Target, the Crinkler effector protein N-terminal domain-containing protein from Dissophora globulifera: MFCLVEGESAMNAFSVSVDEASTVADLKDLIKAKKPIAFANMDASEIVLWSVYIPVSEYDKRSPVHLRNVDIKDEPLPTEYVSDIFCDLEERGIVHVLVQKPISGNALTCSLCTVS

Starting antibody Fv, numbered sequentially along each chain: VH: DVQLQESGPSLVKPSQTLSLTCSVTGDSITRHRWSWIRKFPGNRLEYMGYVGNSGRAYYNPSLKSRISITRDTSKNQYYLDLNSVTTEDTATYYCANVPLVYWGQGTLVTVSA VL: DIVLTQSPATLSVTPGNSVSLSCRASQSIRNHLHWYQQKSHESPRLLIKFATELQSGIPSRFSGSGSGTDFTLSINSVETEDFGMYFCQQSGELPRTFGGGTKLEIK

Here is the predicted structure of the unmutated complex.
Amino acid sequence: MFCLVEGESAMNAFSVSVDEASTVADLKDLIKAKKPIAFANMDASEIVLWSVYIPVSEYDKRSPVHLRNVDIKDEPLPTEYVSDIFCDLEERGIVHVLVQKPISGNALTCSLCTVS
Amino acid sequence: DVQLQESGPSLVKPSQTLSLTCSVTGDSITRHRWSWIRKFPGNRLEYMGYVGNSGRAYYNPSLKSRISITRDTSKNQYYLDLNSVTTEDTATYYCANVPLVYWGQGTLVTVSA
Amino acid sequence: DIVLTQSPATLSVTPGNSVSLSCRASQSIRNHLHWYQQKSHESPRLLIKFATELQSGIPSRFSGSGSGTDFTLSINSVETEDFGMYFCQQSGELPRTFGGGTKLEIK
């Protein structure tokens, strides 16, 4: 299946191999293993996964993909099975998972807030 | 354009099985997980469970072993069976996708002698 | 199960005025709180998802705020078509649960 870190462009999509018995928690472990630098400072359990269906062939490959712009999305629970949540895993050019770092505090980036 | 429609009996006797069908048009049921929700008299909503892409289901523990949610991908339909009903199961039953964005129109099922 | 407590149970308002509806969760659900409208003889209609995100096709007079346990739906300049039931629904834990609803009615 193809995953994409939220806020990155579709060019940075990456594949993860899962089996029928894999849970969402197992998928978090596999994602961290695949992207160890991106997630170095967090436990795999802190990674937030979103079930999506994004055809990347229809996107500008340079445009960032943001979770707020995805109309149909769901956050599956860690104990749910990947095989129950996703379909068409063999279909090429589909992002099935948006990977989000945890939102634990406000990192406000505002040009008006920093203007002196 | 995704549309969902519930069908089945409007009256069921106590101790019988309540069986409903949800017919889905506008998308394949293999692309989503599919839910059943019910609304009791007095506007209380209860999430009953879902069937997943593998055909495996999640059930609300409040319904325990009385509930079965299954699907038939060749008919693009999924189903609710609720066993051993009582008058407390009288409700409007809705089908919906798992994130609860697409809803059927609902069907009132009355359980009475 | 996560209990969602909605208040008030009934809210009477004159069209043109603004209102706020409250939903409180029994434990933190981060931003996994969604708002629905249900008019008589209709199915629920998603208004706000993930506490603050306006659903496609919903008028901008609807807005949502809050996180953790305290959430608010706001309707600026209520229109006659807005009267009906409003439910909150959480997706932070299975089973998904709903609040008891707020009835918005004409004053």
């Amino acid at each position: 299946m193809f995953c994409l870190v939220e806020g990155e462009s579709a060019m940075n999509a990456f594949s993860v191999s899962v089996d029928e018995a894999s849970t969402v928690a197992d998928l978090k472990d596999l994602i961290k293993a695949k992207k160890p630098i991106a997630f170095a400072n967090m436990d795999a359990s802190e990674i937030v996964l979103w079930s999506v269906y994004i055809p990347v062939s229809e996107y500008d490959k340079r445009s960032p993909v943001h979770l707020r712009n995805v109309d149909i999305k769901d956050e599956p629970l860690p104990t749910e099975y990947v095989s129950d949540i996703f379909c068409d895993l063999e279909e090429r050019g589909i992002v099935h998972v948006l990977v989000q770092k945890p939102i634990s505090g406000n990192a406000l980036t505002c040009s008006l807030c920093t203007v002196s | 354009d995704v549309q969902l429609q519930e069908s089945g009996p409007s009256l069921v006797k106590p101790s019988q099985t309540l069986s409903l069908t949800c017919s889905v048009t506008g998308d394949s049921i293999t692309r989503h997980r599919w839910s059943w929700i019910r609304k009791f008299p007095g506007n209380r909503l209860e999430y009953m469970g879902y069937v997943g892409n593998s055909g495996r289901a999640y059930y609300n523990p409040s319904l325990k072993s009385r509930i079965s949610i299954t699907r038939d991908t060749s008919k693009n339909q999924y189903y609710l069976d609720l066993n051993s009903v009582t008058t407390e199961d009288t409700a409007t039953y809705y089908c919906a996708n798992v994130p609860l964005v697409y809803w059927g129109q609902g069907t009132l099922v009355t359980v009475s002698a | 199960d996560i209990v969602l407590t909605q208040s008030p149970a009934t809210l009477s308002v004159t069209p043109g005025n603004s209102v706020s509806l409250s939903c409180r969760a029994s434990q933190s659900i981060r931003n996994h709180l969604h708002w629905y409208q249900q008019k008589s003889h209709e199915s629920p209609r998603l208004l706000i998802k993930f506490a603050t995100e306006l659903q496609s096709g919903i008028p901008s007079r609807f807005s949502g705020s809050g996180s953790g346990t305290d959430f608010t739906l706001s309707i600026n300049s209520v229109e006659t078509e807005d009267f009906g039931m409003y439910f909150c629904q959480q997706s932070g834990e299975l089973p998904r649960t709903f609040g008891g609803g707020t009835k918005l009615e004409i004053k």

None of these binders was made or tested, and all structures and binding effects described here are predictions.

Q: What does heavy-chain p.Tyr102Met + light-chain p.Leu94Tyr do to the starting design?

A: It is expected to leave affinity about the same, so the starting design stays. Light-chain Leu94 rests against target Leu77 and Glu80, while the bulkier tyrosine keeps only Leu77. Heavy-chain Met102 gives up a faint touch on target Ile72. New hydrogen bonds from heavy-chain Ser54 and Tyr58 to target Asp84 may offset these losses.

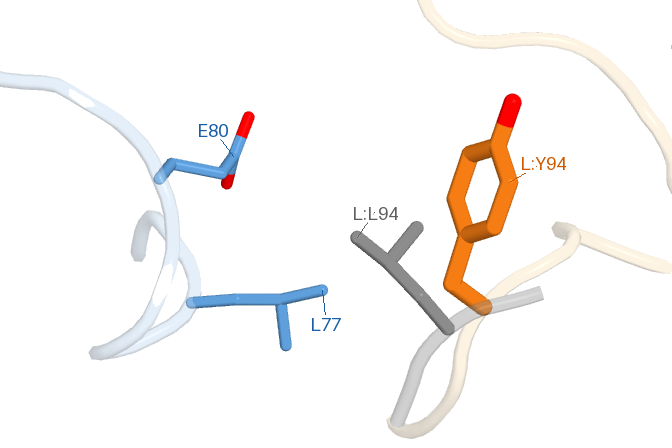
Light-chain p.Leu94Tyr, with the old side chain in gray, the new one in orange and target Leu77 and Glu80 in blue. These views use one predicted model apiece and draw its polar contacts as dashes; the description keeps to bonds found in a majority of the models.

Q: How does light-chain p.Asn31His + p.His32Asn fare?

A: It is expected to enhance affinity and becomes the best design so far. Light-chain Asn31 has no lasting partner, but histidine lies against target Trp50 and hydrogen-bonds to target Glu75. Next door, the smaller Asn32 loses packing against that glutamate yet keeps the hydrogen bond. The added ring contact and polar partner probably explain the gain, though neither mutation is tried alone.

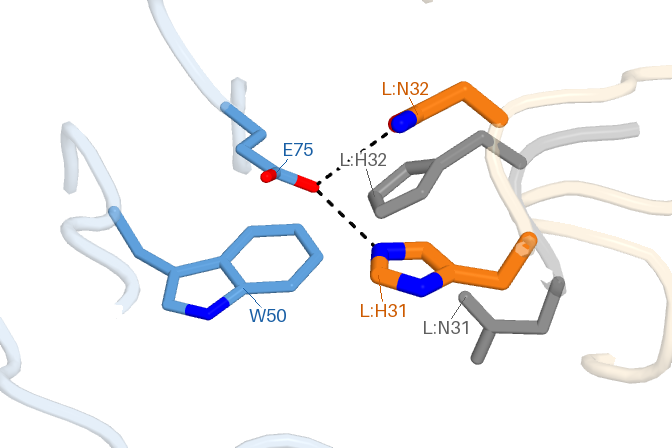
Light-chain p.Asn31His + p.His32Asn with target Trp50 and Glu75.

Q: What follows from heavy-chain p.Ser54Tyr + light-chain p.Glu53Trp?

A: The variant is predicted to destabilize the complex greatly and is set aside. Heavy-chain Tyr54 loses serine's hydrogen bond to target Asp84. Light-chain Trp53 spreads over target Trp50, Leu67, Arg68 and Lys73, but sacrifices the salt bridge to that lysine, which now sits near the equally positive light-chain Lys49. Extra aromatic surface apparently cannot replace the polar pairings.

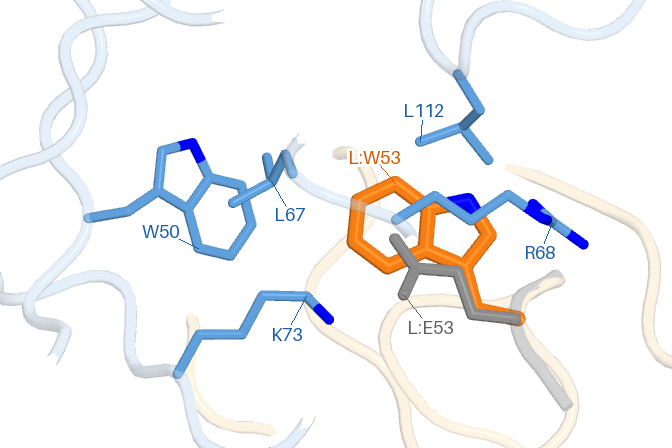
Light-chain p.Glu53Trp with target Trp50, Leu67, Arg68 and Lys73.

Q: What about light-chain p.Asn32His + p.Glu93Ser?

A: This pair is expected to reduce affinity and is not kept. The restored light-chain His32 adds packing to its hydrogen bond with target Glu75, and light-chain residue 93 only grazes target Leu77 in either form. These contacts do not explain the decline.

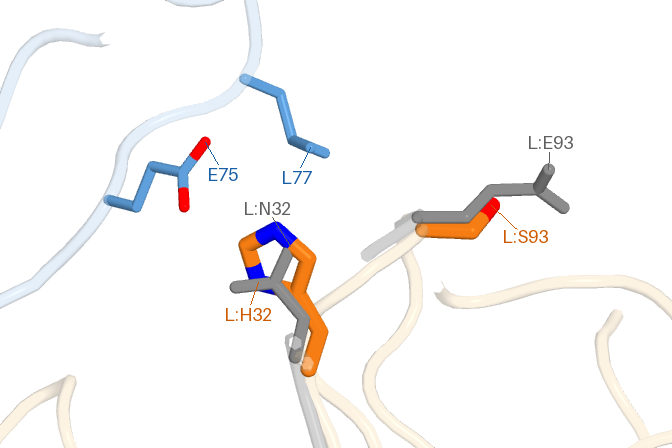
Light-chain p.Asn32His + p.Glu93Ser with target Glu75 and Leu77.

Q: What is the effect of light-chain p.Arg30Leu + p.Glu93Pro?

A: It is expected to reduce affinity sharply, so both mutations are dropped. Uncharged leucine cannot maintain the salt bridge from light-chain Arg30 to target Glu75. Proline removes only a marginal contact with target Leu77, although its restricted backbone could alter the loop. Hydrogen bonds from light-chain Lys49 and Ser56 to target Asp71 also disappear, suggesting wider disruption.

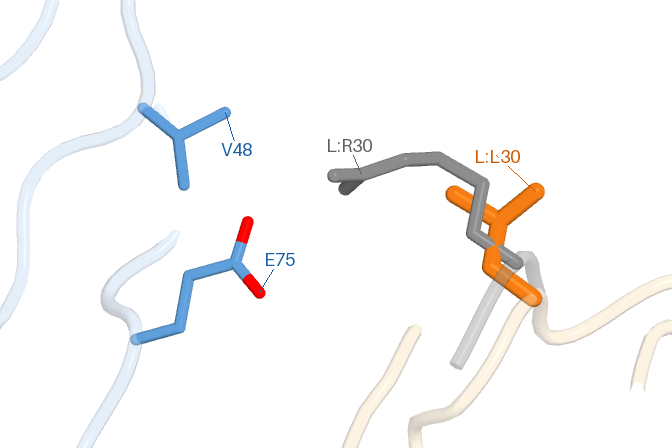
Light-chain p.Arg30Leu with target Val48 and Glu75.

Q: How does light-chain p.Gln55Glu + p.Leu94Tyr compare with the best design so far?

A: It is predicted to destabilize the complex and is passed over. Light-chain Gln55 brushes target Asp71, whereas glutamate makes no steady contact, perhaps because the two acids repel. Neighbouring Ser56 loses its hydrogen bond to the same aspartate. Light-chain Tyr94, meanwhile, only skims target Leu77 and leaves target Glu80.

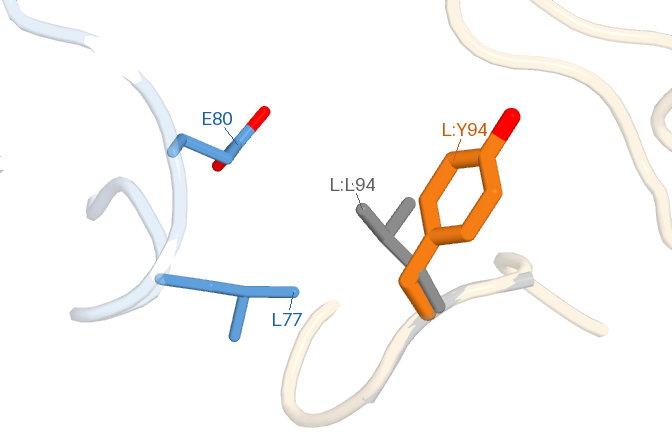
Light-chain p.Leu94Tyr with target Leu77 and Glu80.

Q: What happens with heavy-chain p.Arg33Glu + light-chain p.Arg30Tyr?

A: The variant is predicted to destabilize the complex severely and is discarded. Heavy-chain Arg33 forms salt bridges with target Asp74 and Glu80, and light-chain Arg30 with target Glu75. Removing both positive charges and adding a negative one probably suits this acidic surface poorly. The variant cannot be placed reliably on the target, so its contacts are unknown.

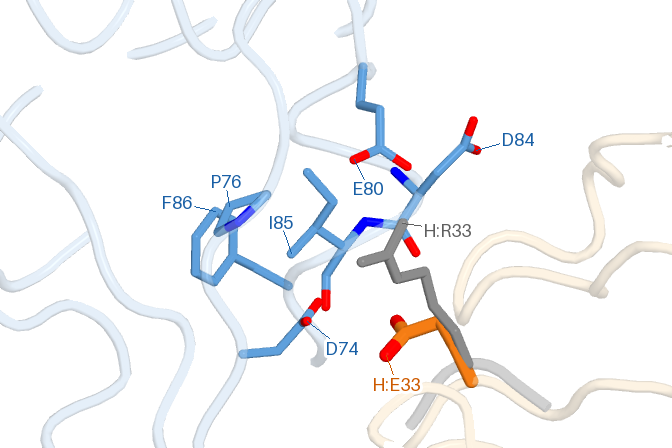
Heavy-chain p.Arg33Glu laid onto the earlier design's pose, with target Asp74, Glu80, Asp84 and Ile85.

Q: What does heavy-chain p.Arg31Tyr + p.Gly52Lys do?

A: It is expected to reduce affinity and is not adopted. Heavy-chain Arg31 hydrogen-bonds to target Tyr53 and pairs with the charge of target Glu91, while tyrosine merely leans on both. Heavy-chain Lys52 presses against target Asp84, which glycine scarcely reaches, but heavy-chain Arg33 loses its packing there. Lost polar bonds and crowding may both contribute.

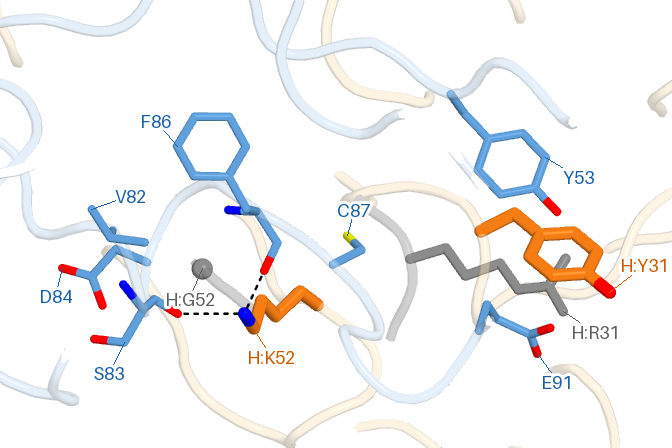
Heavy-chain p.Arg31Tyr + p.Gly52Lys with target Tyr53, Asp84, Cys87 and Glu91.

Q: And heavy-chain p.Arg31Ser + p.Arg33Asn?

A: Together they are predicted to destabilize the complex, so both arginines stay. Heavy-chain Ser31 hardly reaches target Tyr53 and Cys87 and has no bridge to target Glu91. Heavy-chain Asn33 hydrogen-bonds to the backbone of target Asp84 and Ile85 instead of pairing with target Asp74 and Glu80. These neutral bonds seem insufficient to replace the salt bridges.

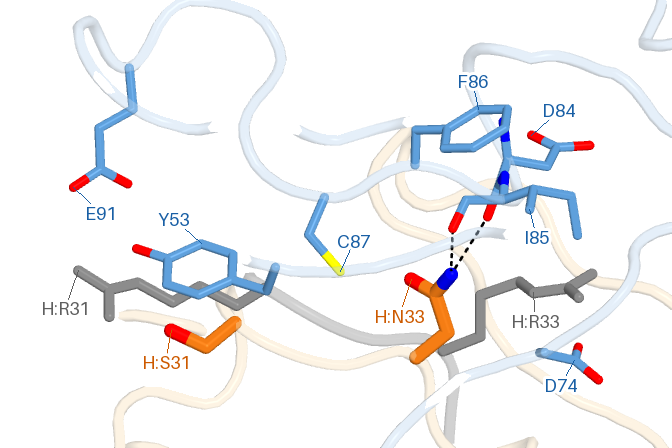
Heavy-chain p.Arg31Ser + p.Arg33Asn with target Tyr53, Asp74, Asp84, Ile85 and Glu91.

Q: What comes of heavy-chain p.His32Phe + p.Tyr50Leu?

A: This variant is predicted to stabilize the complex and becomes the best design so far. Heavy-chain His32 has no stable target contact, but phenylalanine settles against target Ile72, a good hydrophobic match. Heavy-chain Pro99 now meets target Ile72 and Asp74, and heavy-chain Tyr58 hydrogen-bonds to target Asp84. These gains appear to outweigh the hydrogen bonds lost from heavy-chain Tyr50 to target Glu80 and from heavy-chain Arg31 to target Tyr53. Each mutation's share is unknown.

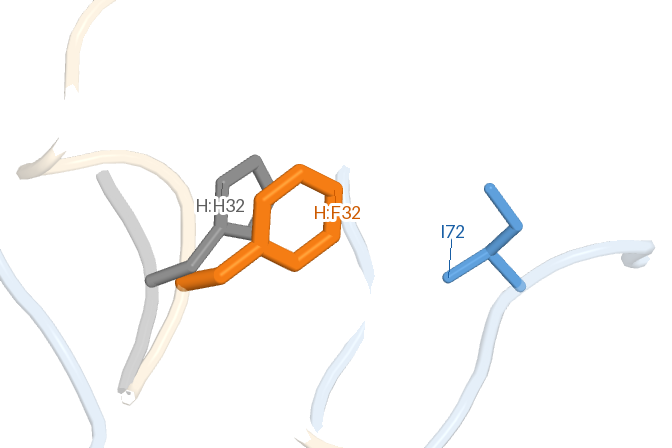
Heavy-chain p.His32Phe with target Ile72.

Q: How does heavy-chain p.Arg33Lys + light-chain p.Glu53Asp fare?

A: It is expected to reduce affinity greatly and is rejected. Heavy-chain Lys33 still bridges target Asp74 and Glu80, and light-chain Asp53 still bridges target Lys73, so these contacts do not account for the drop. Shorter side chains may shift the fit: light-chain Lys49 loses its bond to the backbone of target Asp71, and light-chain Leu94 leaves target Glu80, although other contacts form.

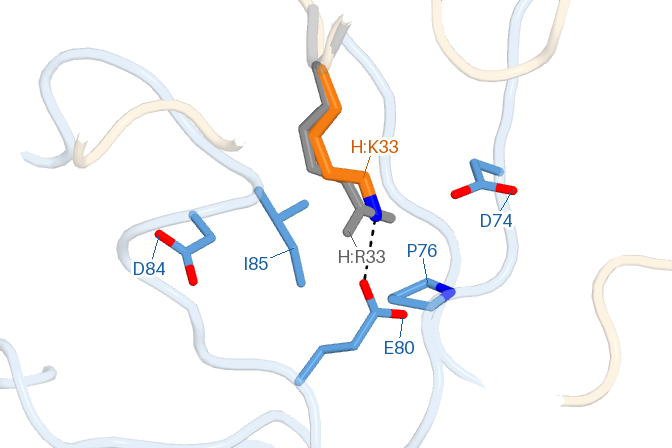
Heavy-chain p.Arg33Lys with target Asp74, Glu80, Asp84 and Ile85.

Q: What is the result of light-chain p.Gln55Ile + p.Leu94Tyr?

A: The pair is predicted to destabilize the complex markedly and is left behind. In the best design so far, light-chain Gln55 hydrogen-bonds to target Asp71, which isoleucine's side chain cannot do. Light-chain Lys49 also comes near the like charge of target Lys73. Light-chain Tyr94 keeps leucine's contacts and adds a hydrogen bond to target Glu80, so the isoleucine is the likelier cause, though it is not tried alone.

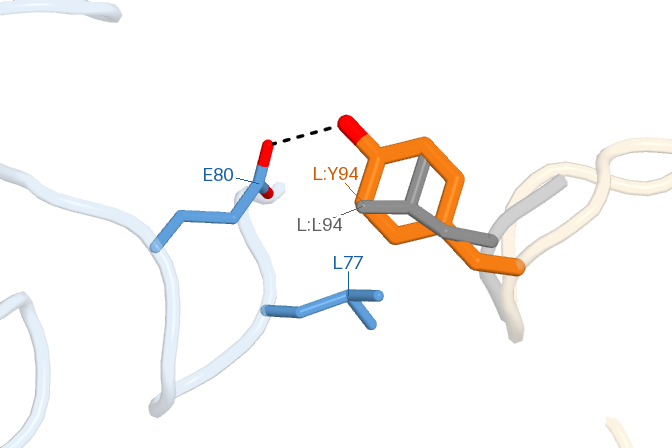
Light-chain p.Leu94Tyr beside target Leu77 and Glu80.

Q: What does heavy-chain p.Phe32Val + light-chain p.Ser91Tyr change?

A: It is expected to reduce affinity steeply and is not retained. The smaller heavy-chain Val32 loses phenylalanine's contact with target Ile72, and heavy-chain Pro99 loses that partner too. Light-chain Tyr91 turns serine's glancing contacts into packing against target Leu77 and a hydrogen bond to target Glu80. Uncovering the isoleucine may cost more than this gains, or the tyrosine may itself disturb the fit.

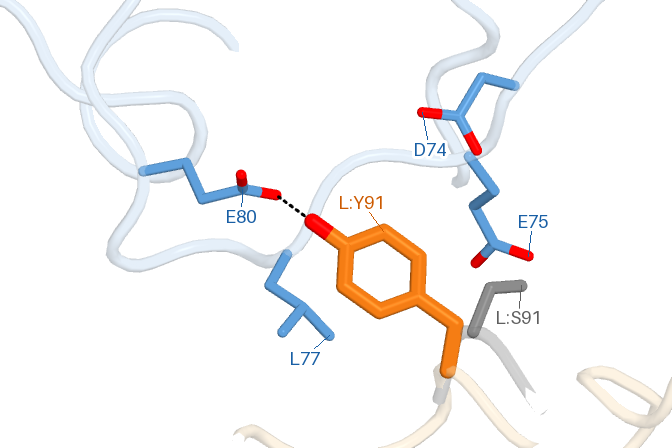
Light-chain p.Ser91Tyr with target Asp74, Glu75, Leu77 and Glu80.

Q: What about heavy-chain p.Arg33Gly + light-chain p.Lys49Leu?

A: These mutations are predicted to destabilize the complex greatly, and neither is kept. Glycine removes the heavy-chain side chain that bridges target Asp74 and Glu80. Leucine replaces a light-chain framework lysine that engages both the charge and the backbone of target Asp71. No trustworthy binding arrangement emerges, plausibly because both chains lose a charged anchor.

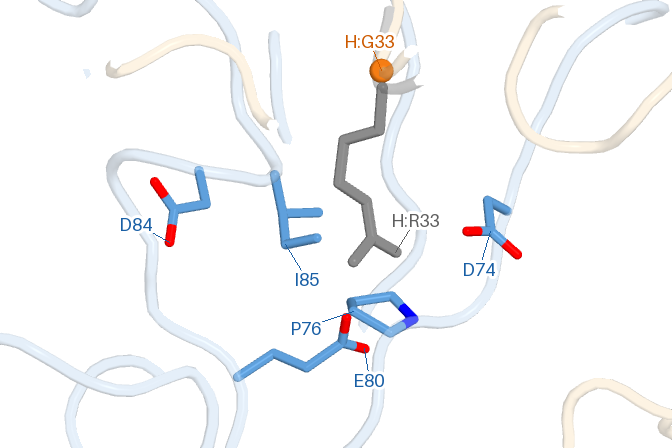
Heavy-chain p.Arg33Gly with target Asp74, Glu80, Asp84 and Ile85.

Q: What happens with heavy-chain p.Arg33Lys + light-chain p.Ser56Asp?

A: The variant is expected to reduce affinity by a wide margin and is set aside. Heavy-chain Lys33 preserves the salt bridges but loses arginine's packing against target Ile85. Light-chain Asp56 replaces serine's hydrogen bond to target Asp71 with a close approach between negative charges. Repulsion and poorer packing may both matter.

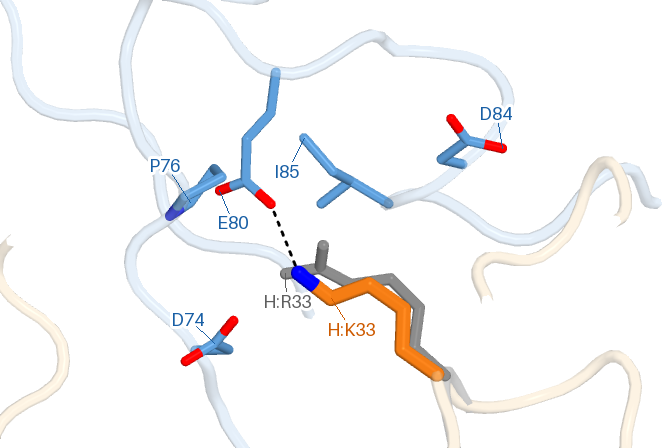
Heavy-chain p.Arg33Lys beside target Asp74, Glu80, Asp84 and Ile85.

Q: Which design is best overall?

A: It carries light-chain p.Asn31His + p.His32Asn and heavy-chain p.His32Phe + p.Tyr50Leu. The combination is expected to enhance affinity greatly over the starting design, with moderate confidence in the modelled interface.

Its sequence: VH: DVQLQESGPSLVKPSQTLSLTCSVTGDSITRFRWSWIRKFPGNRLEYMGLVGNSGRAYYNPSLKSRISITRDTSKNQYYLDLNSVTTEDTATYYCANVPLVYWGQGTLVTVSA VL: DIVLTQSPATLSVTPGNSVSLSCRASQSIRHNLHWYQQKSHESPRLLIKFATELQSGIPSRFSGSGSGTDFTLSINSVETEDFGMYFCQQSGELPRTFGGGTKLEIK

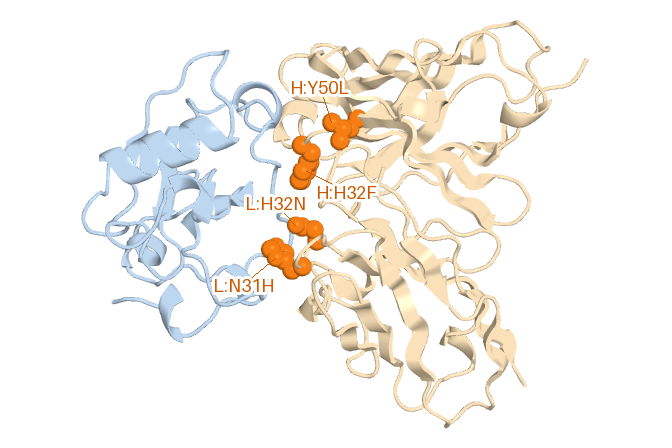
The final complex, with the target in pale blue, the binder in pale orange and side chains that differ from the start as orange spheres.

Q: What does this target want from a binder?

A: The predictions favor positive side chains facing its acidic residues: heavy-chain Arg33 at target Asp74 and Glu80, heavy-chain Arg56 at target Asp84, and light-chain Arg30, Lys49 and Arg96 at target Glu75, Asp71 and Asp74, respectively. Light-chain Glu53 supplies the opposite charge for target Lys73.

They also favor neutral hydrogen-bonding groups, with heavy-chain Asn53, Ser54 and Tyr58 around target Asp84, and light-chain Gln55 and Ser56 at target Asp71. Rings appear useful where they add a missing contact, as heavy-chain Phe32 does at target Ile72 and light-chain His31 at target Trp50 and Glu75.

Because the mutations come in pairs, lessons about single positions remain inferences. Still, the predictions argue against trading salt bridges for hydrophobic bulk, placing acids beside target Asp71 or uncovering target Ile72. They also favor leaving heavy-chain Arg33 alone, since every variant that replaces it, even with lysine, has lower predicted affinity.